# Nanobody variants against nucleoid-associated protein CMJ86_06745

The target was the nucleoid-associated protein CMJ86_06745 from a Planctomycetota bacterium.

Target sequence: MSGSSGDMGHLLSAAQRMHQAMEGARRELREKRVEGSAGGGVVSISFSGELAPLEVTIDDEAWHAGKETLQELLTAALADGYAKAAHMRDERLKEVTGGLDLPGLF

Starting nanobody, numbered sequentially rather than by an antibody scheme: QVQLQESGGGLVQAGGSLRLSCAASGTTVSEVRMGWYRQAPGKQREWVAGIRPDGFTLYADFVKGRFTISRDNAKNTVFLQMNSLKPEDTAVYYCNRILPGGRIPPDPWGKGTQVTVSS

Here is the predicted structure of the unmutated complex.
Amino acid sequence: MSGSSGDMGHLLSAAQRMHQAMEGARRELREKRVEGSAGGGVVSISFSGELAPLEVTIDDEAWHAGKETLQELLTAALADGYAKAAHMRDERLKEVTGGLDLPGLF
Amino acid sequence: QVQLQESGGGLVQAGGSLRLSCAASGTTVSEVRMGWYRQAPGKQREWVAGIRPDGFTLYADFVKGRFTISRDNAKNTVFLQMNSLKPEDTAVYYCNRILPGGRIPPDPWGKGTQVTVSS
Repeated sequence: MSGSSGDMGHLLSAAQRMHQAMEGARRELREKRVEGSAGGGVVSISFSGELAPLEVTIDDEAWHAGKETLQELLTAALADGYAKAAHMRDERLKEVTGGLDLPGLF
Repeated sequence: QVQLQESGGGLVQAGGSLRLSCAASGTTVSEVRMGWYRQAPGKQREWVAGIRPDGFTLYADFVKGRFTISRDNAKNTVFLQMNSLKPEDTAVYYCNRILPGGRIPPDPWGKGTQVTVSS
């Protein structure tokens, strides 16, 4: 019981530290902002590090280009911003996960 | 001190082609957003096409697939190749910088070049 009890205590403590690190990373990511763009910046869409869309900016060129072109630019800006935010999130979570040693938990 | 000189306009039958030129001075066409605008009689000047410093191009839907904007940085010149011209393309064509936010500059403007497309 004593050796098993000590091993369980270390494993539980490591899991709690991992959870706290993950929640900290999620809070940090919510405060981060990335910007996707298209057309050299005529359309811009910002995201949080947790992939929340925040703001859309359309300059007059994109507005006057017309519906079809504007839709294409918006789609491209969305894809660009999503990719950047996902990369930021994945890199941050990789740092948290890669720095934790969880023997026996998995 | 920005000066803009448009040329290459003329009379052409529907379905024809023209190539417009815009010689610029007082601005470097490769360093700013450049655009073509047109103004038909009794209408407001409207944006037609733009080119970015990085070479990205953008077109109004009513000319997309028919017009191509380009530039020659060594000559500080912007071009508009106009294909499959229609009578509704009849207008005076102008070039200028495009200001931040896509805004049209107040001054200066060139005299423009007349394009007339007959049916």

Every structure and binding outcome here was computed, and none was confirmed by experiment.

## Around the target's E61

We began in the nanobody's CDR3 with I98H, which was predicted to impair binding severely. The isoleucine had rested against the target's E61, and with histidine in its place the nanobody could not be positioned with confidence. A flat, polar ring may have fitted poorly where a compact hydrocarbon had been. The starting design remained our reference, the best design so far.

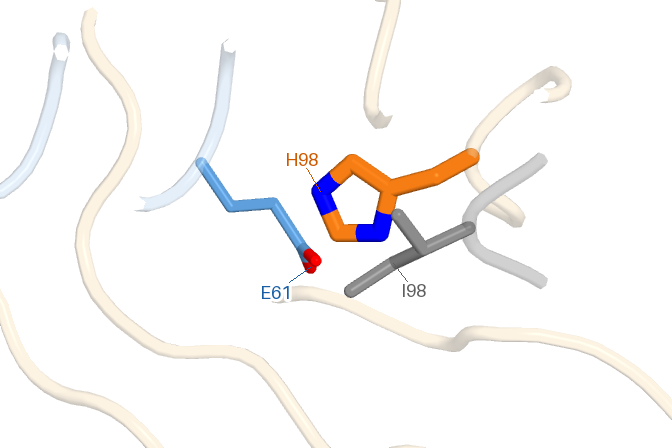
The I98H substitution beside target E61, with the old side chain in gray, the new one in orange and the target in blue. These views use one predicted model apiece and draw its polar contacts as dashes; only those that persist from model to model count as bonds in the text.

Next came R52M in CDR2, which was predicted to improve binding. The arginine had formed a salt bridge with target E61, whereas methionine lay against the target's G40 and V42. Framework contacts shifted too, with the nanobody's D61 moving its backbone hydrogen bond from target A65 to H64.

Why give up a salt bridge? The nanobody's R33 already paired with E61, so another positive charge may have added little. Glycine and valine, meanwhile, offer a largely nonpolar surface that a flexible methionine can cover. We carried R52M forward as the new reference.

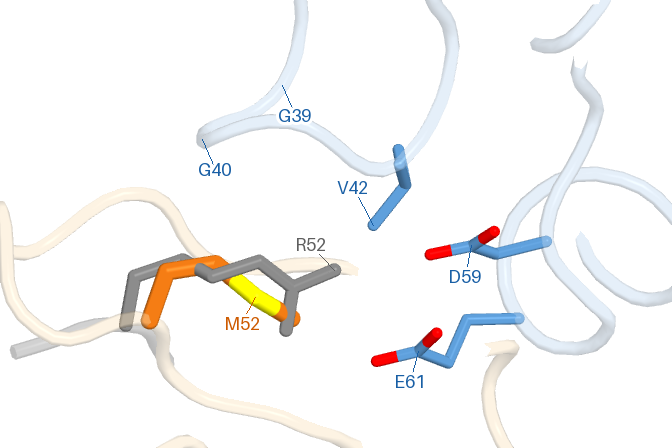
R52M with target residues G39, G40, V42, D59 and E61.

Back in CDR3, I98L brought a large predicted loss of binding. In place of the isoleucine's contact with target E61, we had no reliable model of the complex. Leucine has the same atoms as isoleucine but branches one carbon farther from the backbone, so shape may have mattered more here than hydrophobicity.

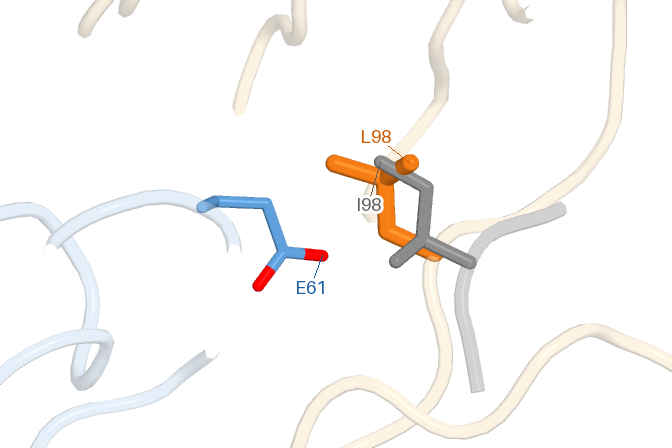
I98L next to target E61.

The CDR1 substitution R33D was predicted to impair binding sharply. The arginine had made salt bridges with the target's D59 and E61 and had also lain along E61. With aspartate, no dependable binding arrangement emerged. The likely reason was electrostatic, since a positive partner for those acids had become another negative charge.

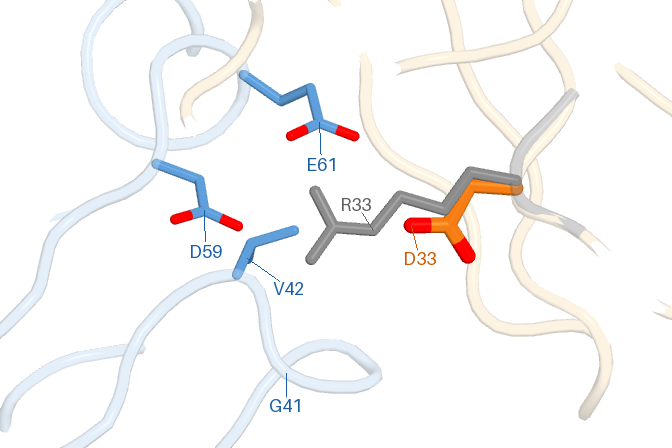
R33D laid onto the reference pose, with target G41, V42, D59 and E61.

What about removing a side chain altogether? I98G left predicted binding about the same. Glycine made no lasting contact where isoleucine had touched target E61. Nearby, the nanobody's G101 gained a backbone hydrogen bond to target D59, while its L58 lost touch with target V42 and A65.

The isoleucine's contact therefore looked dispensable, which suggested that histidine and leucine had suffered from what they put into this space. With no gain from glycine, we kept I98.

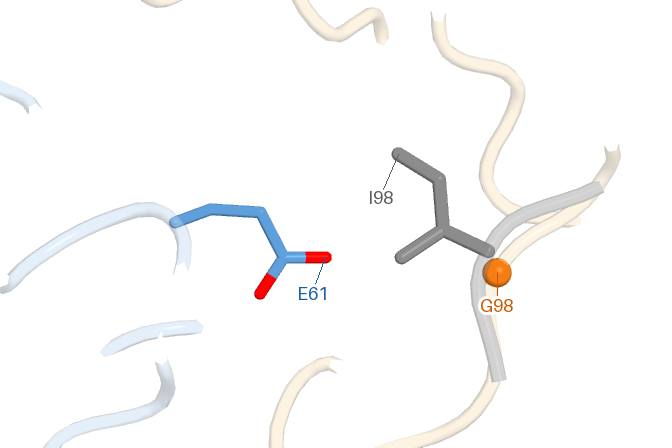
I98G next to target E61.

## The CDR loops and the rim of the interface

With D54S in CDR2, predicted binding hardly moved. Aspartate had only grazed the target's G40, and serine did the same. A hydrogen bond from the nanobody's K64 to the backbone of target A65 disappeared at no evident cost. The charge at position 54 seemed to matter little, and the reference stayed as it was.

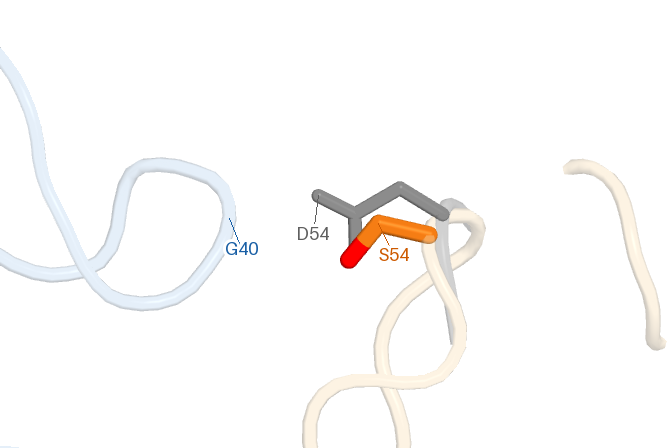
D54S near target G40.

We then returned to I98H, now alongside M52, and it was predicted to impair binding. This time there was a complex to inspect. Histidine touched target E61, as isoleucine had, and also hydrogen-bonded to it, but the backbone hydrogen bond between the nanobody's G101 and target D60 was gone. Accommodating the ring may have displaced CDR3, so that an attractive local bond came at a greater cost along the loop.

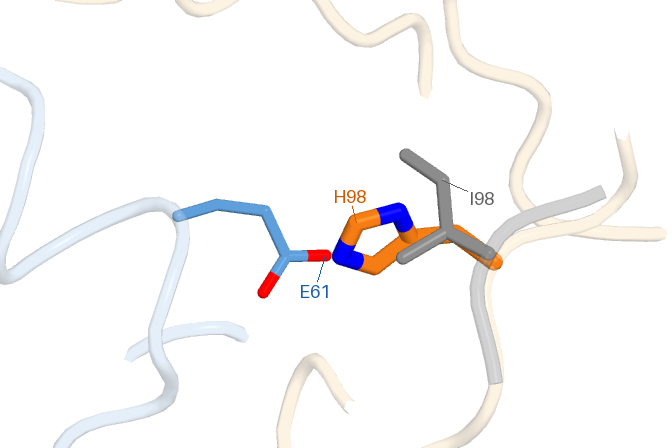
I98H in the M52 background, beside target E61.

Farther along CDR3, the G101R variant was predicted to impair binding. Glycine had hydrogen-bonded to target D60, backbone to backbone. Arginine lost that bond and leaned on target T57 instead, forming no salt bridge despite the acids nearby. Glycine can adopt backbone angles that other residues find costly, and that freedom may have let the loop meet D60.

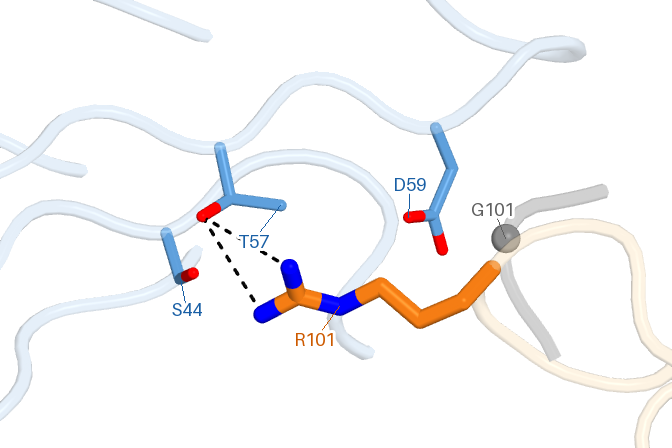
G101R with target S44, T57 and D59.

In CDR1, S30G made no appreciable difference to predicted binding. Neither serine nor glycine kept any regular contact with the target, so there was little to gain or lose. We retained the serine.

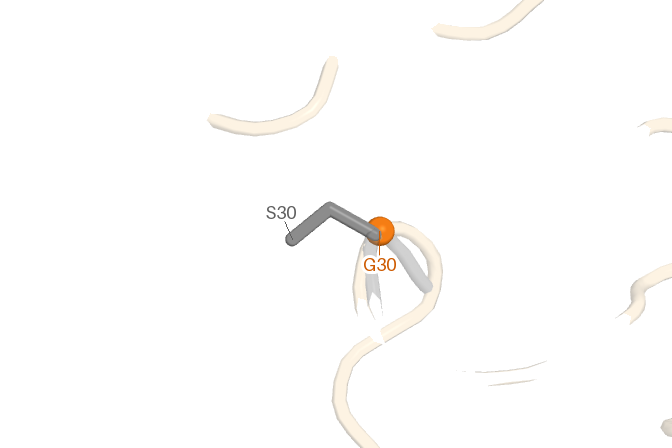
S30G, with no target residue close enough to be drawn.

At the end of CDR2 we came to Y59S, and this variant was predicted to improve binding. Tyrosine and serine alike only brushed the target's H64 and A65. Elsewhere, the nanobody's L58 lost contact with target V42, and its K64 lost the hydrogen bond to the backbone of target A65. These contacts did not explain the gain. Y59S joined R52M in the new reference.

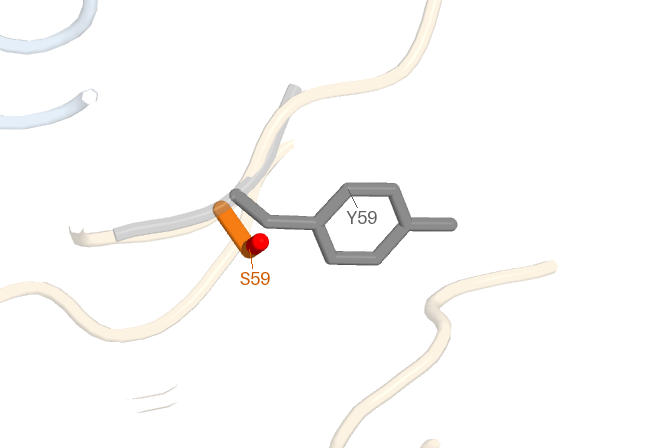
Y59S, with no target residue near enough to appear.

## Along the target's glycine loop

M52F, in CDR2, was predicted to impair binding. Methionine had covered both G40 in the target's loop and V42 in the adjoining strand, but phenylalanine reached only V42. The nanobody's R33 also stopped lying against target E61. Taken with the earlier arginine, this suggested that the site preferred a side chain that was both nonpolar and pliable, since a rigid ring cannot bend to follow a surface.

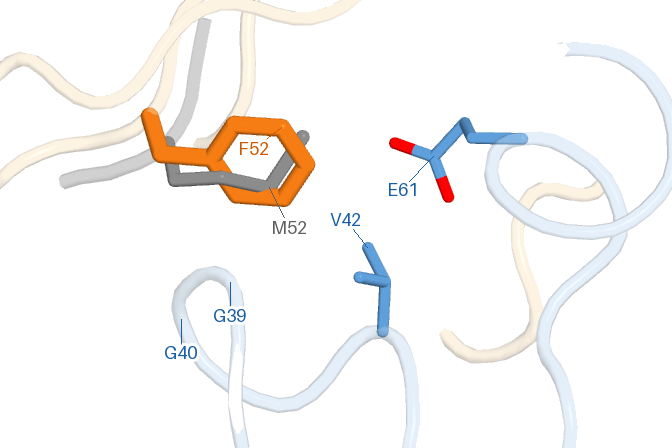
M52F with target G39, G40, V42 and E61.

Also in CDR2, F56M was predicted to impair binding greatly. Phenylalanine had spanned the target's G39, in the loop, and L73, on a helix. Methionine kept G39 but lost L73, and the nanobody's R33 again lost its close packing with target E61. The side chain that had suited position 52 was apparently too slender to fill this space.

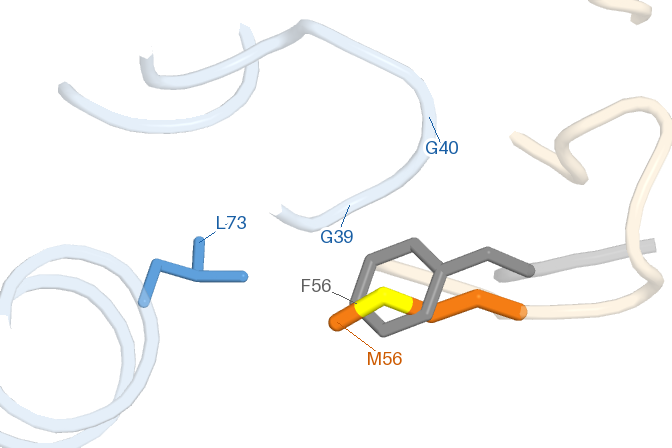
F56M with target G39, G40 and L73.

For F56Q, the prediction was a steep fall in binding. The ring's contacts with target G39 and L73 gave way to a complex too uncertain to interpret. Glutamine is about as long as methionine but ends in a polar amide, probably a poor partner for a leucine side chain.

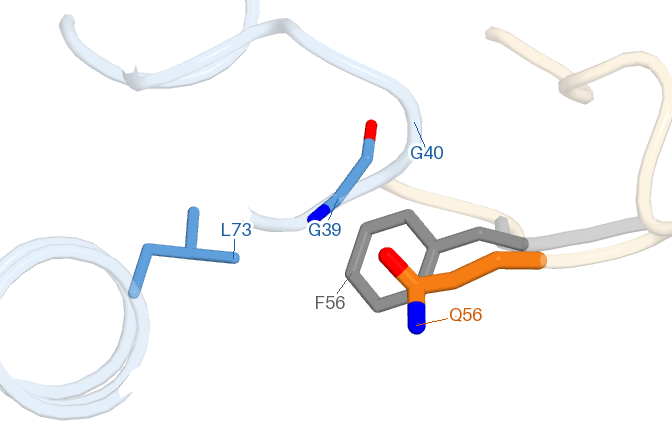
F56Q with target G39, G40 and L73.

The F56L variant was predicted to impair binding by a wide margin. Leucine, like methionine, touched target G39 but not L73. The nanobody's M52 also lost target G40, and renewed contact between its L58 and target V42 did not compensate. Hydrophobicity alone seemed insufficient, which pointed to the breadth and reach of the aromatic ring.

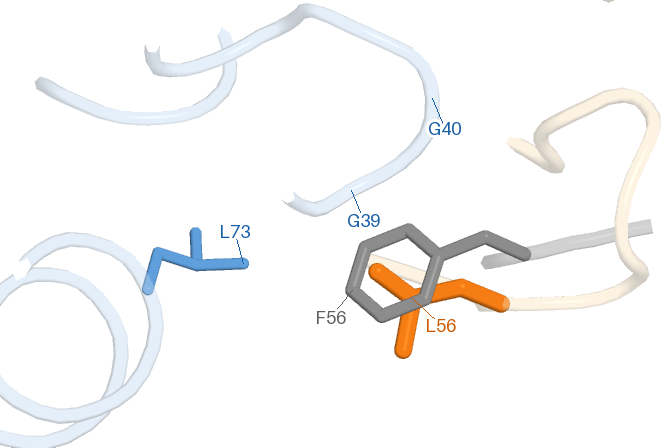
F56L with target G39, G40 and L73.

We revisited R33D in the reference carrying M52 and S59, where it was predicted to impair binding drastically. Here the arginine had hydrogen-bonded to the backbone of target G41, besides pairing with D59 and E61 and lying along E61. Aspartate again left no trustworthy placement. It is too short to copy that reach, cannot normally donate a side-chain hydrogen bond, and probably repelled the acids.

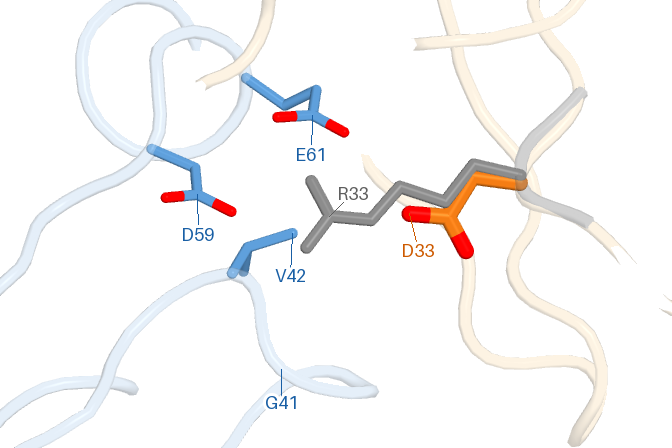
R33D laid onto the pose of the M52 and S59 reference, with target G41, V42, D59 and E61.

A large predicted drop in binding followed F56N. Where phenylalanine had bridged target G39 and L73, asparagine yielded no convincing complex. It resembles leucine in outline but is polar, so it probably lacked both the reach and the nonpolar surface this spot called for.

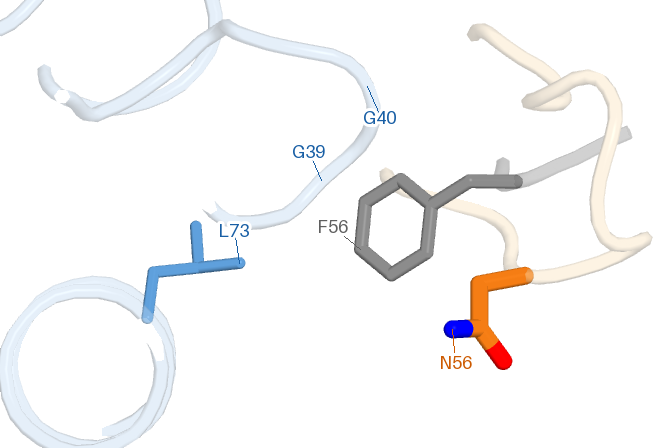
F56N with target G39, G40 and L73.

F56S was predicted to impair binding heavily. The nanobody's position on the target was again unresolved, and a small hydroxyl group could hardly have replaced the ring between target G39 and L73. Every replacement at this position, polar or nonpolar, had carried a large predicted penalty, and F56 stayed in the reference.

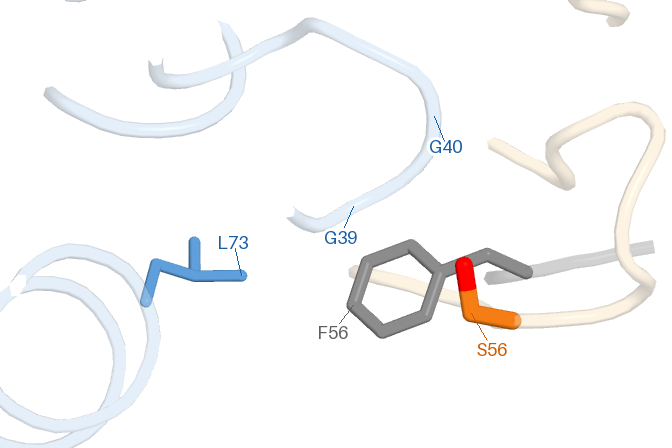
F56S with target G39, G40 and L73.

## The start of the target's D60 helix

In CDR3, G102D was predicted to impair binding. Glycine had sat lightly beside the target's acidic run of D59, D60 and E61. Aspartate pressed against D60, bringing like charges together. The nanobody's neighboring G101 lost its backbone hydrogen bond to D60, and its R33 no longer lay against E61. Repulsion, perhaps with a loss of loop flexibility, was a plausible cause.

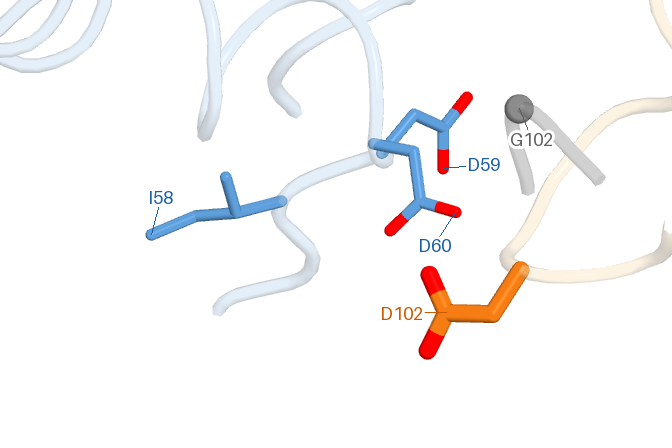
G102D with target I58, D59 and D60, with the old binder laid onto the new pose.

In CDR2, L58K produced a major predicted loss of binding. Leucine had nestled against target E61, and with lysine no credible complex was found. A positive charge might seem a natural partner for glutamate, but glutamate also has a hydrocarbon stem. Leucine probably supplied a snug nonpolar contact that a long, charged side chain could not reproduce.

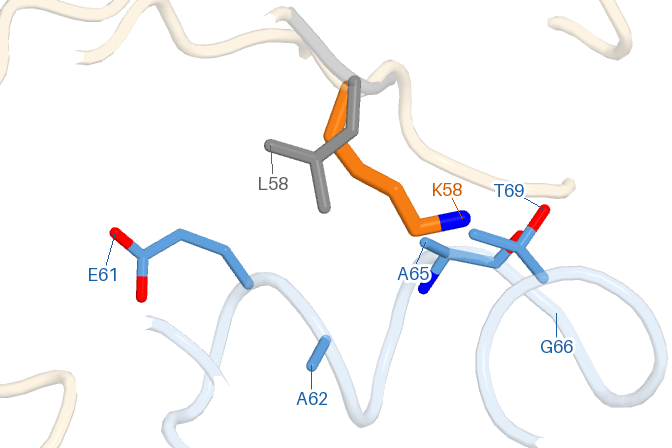
L58K laid onto the reference pose, with target E61, A62, A65, G66 and T69.

## The design and the target's preferences

The best design overall carried R52M and Y59S. It was predicted to bind far better than the starting nanobody, although confidence in its modelled interface was only moderate.

Its sequence: QVQLQESGGGLVQAGGSLRLSCAASGTTVSEVRMGWYRQAPGKQREWVAGIMPDGFTLSADFVKGRFTISRDNAKNTVFLQMNSLKPEDTAVYYCNRILPGGRIPPDPWGKGTQVTVSS

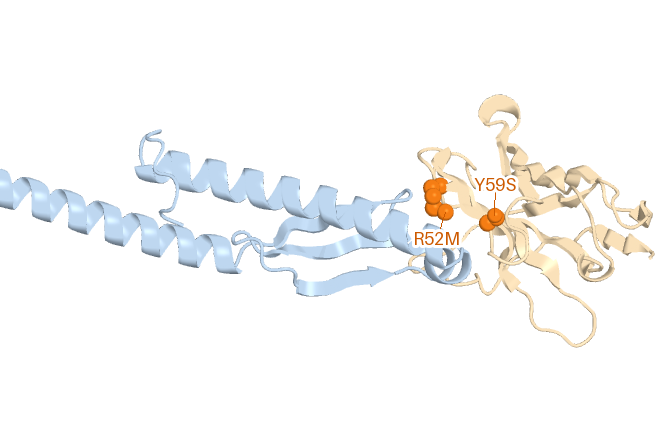
The whole final complex, with the target in pale blue, the nanobody in pale orange and the side chains that differ from the start as orange spheres.

So what did this target want from a binder? At its acidic D59 and E61, the predictions favored a long, positive side chain, supplied by the nanobody's R33. Around that pairing they favored nonpolar residues of particular shapes: a flexible methionine at nanobody position 52 over target G40 and V42, an aromatic phenylalanine at 56 between target G39 and L73, and a leucine at 58 against target E61.

In CDR3, the predictions favored isoleucine at 98, with glycine tolerated, and glycines at 101 and 102, where the loop's backbone met target D60. Serine was preferred to tyrosine at nanobody position 59 for reasons that remained unclear, while positions 30 and 54 were indifferent to the substitutions tried. The framework residues W47, D61 and K64 also touched the target in the model, but were never varied.

The predictions argued against aspartate at nanobody positions 33 and 102, histidine or leucine at 98, a rigid phenylalanine at 52, and smaller or polar replacements for the ring at 56. Nor did an acidic surface welcome positive charge everywhere, since arginine at 52 or 101 and lysine at 58 all fared worse than uncharged residues. The favored binder placed its arginine where it could reach both D59 and E61 on the target, and surrounded it with closely fitting nonpolar side chains.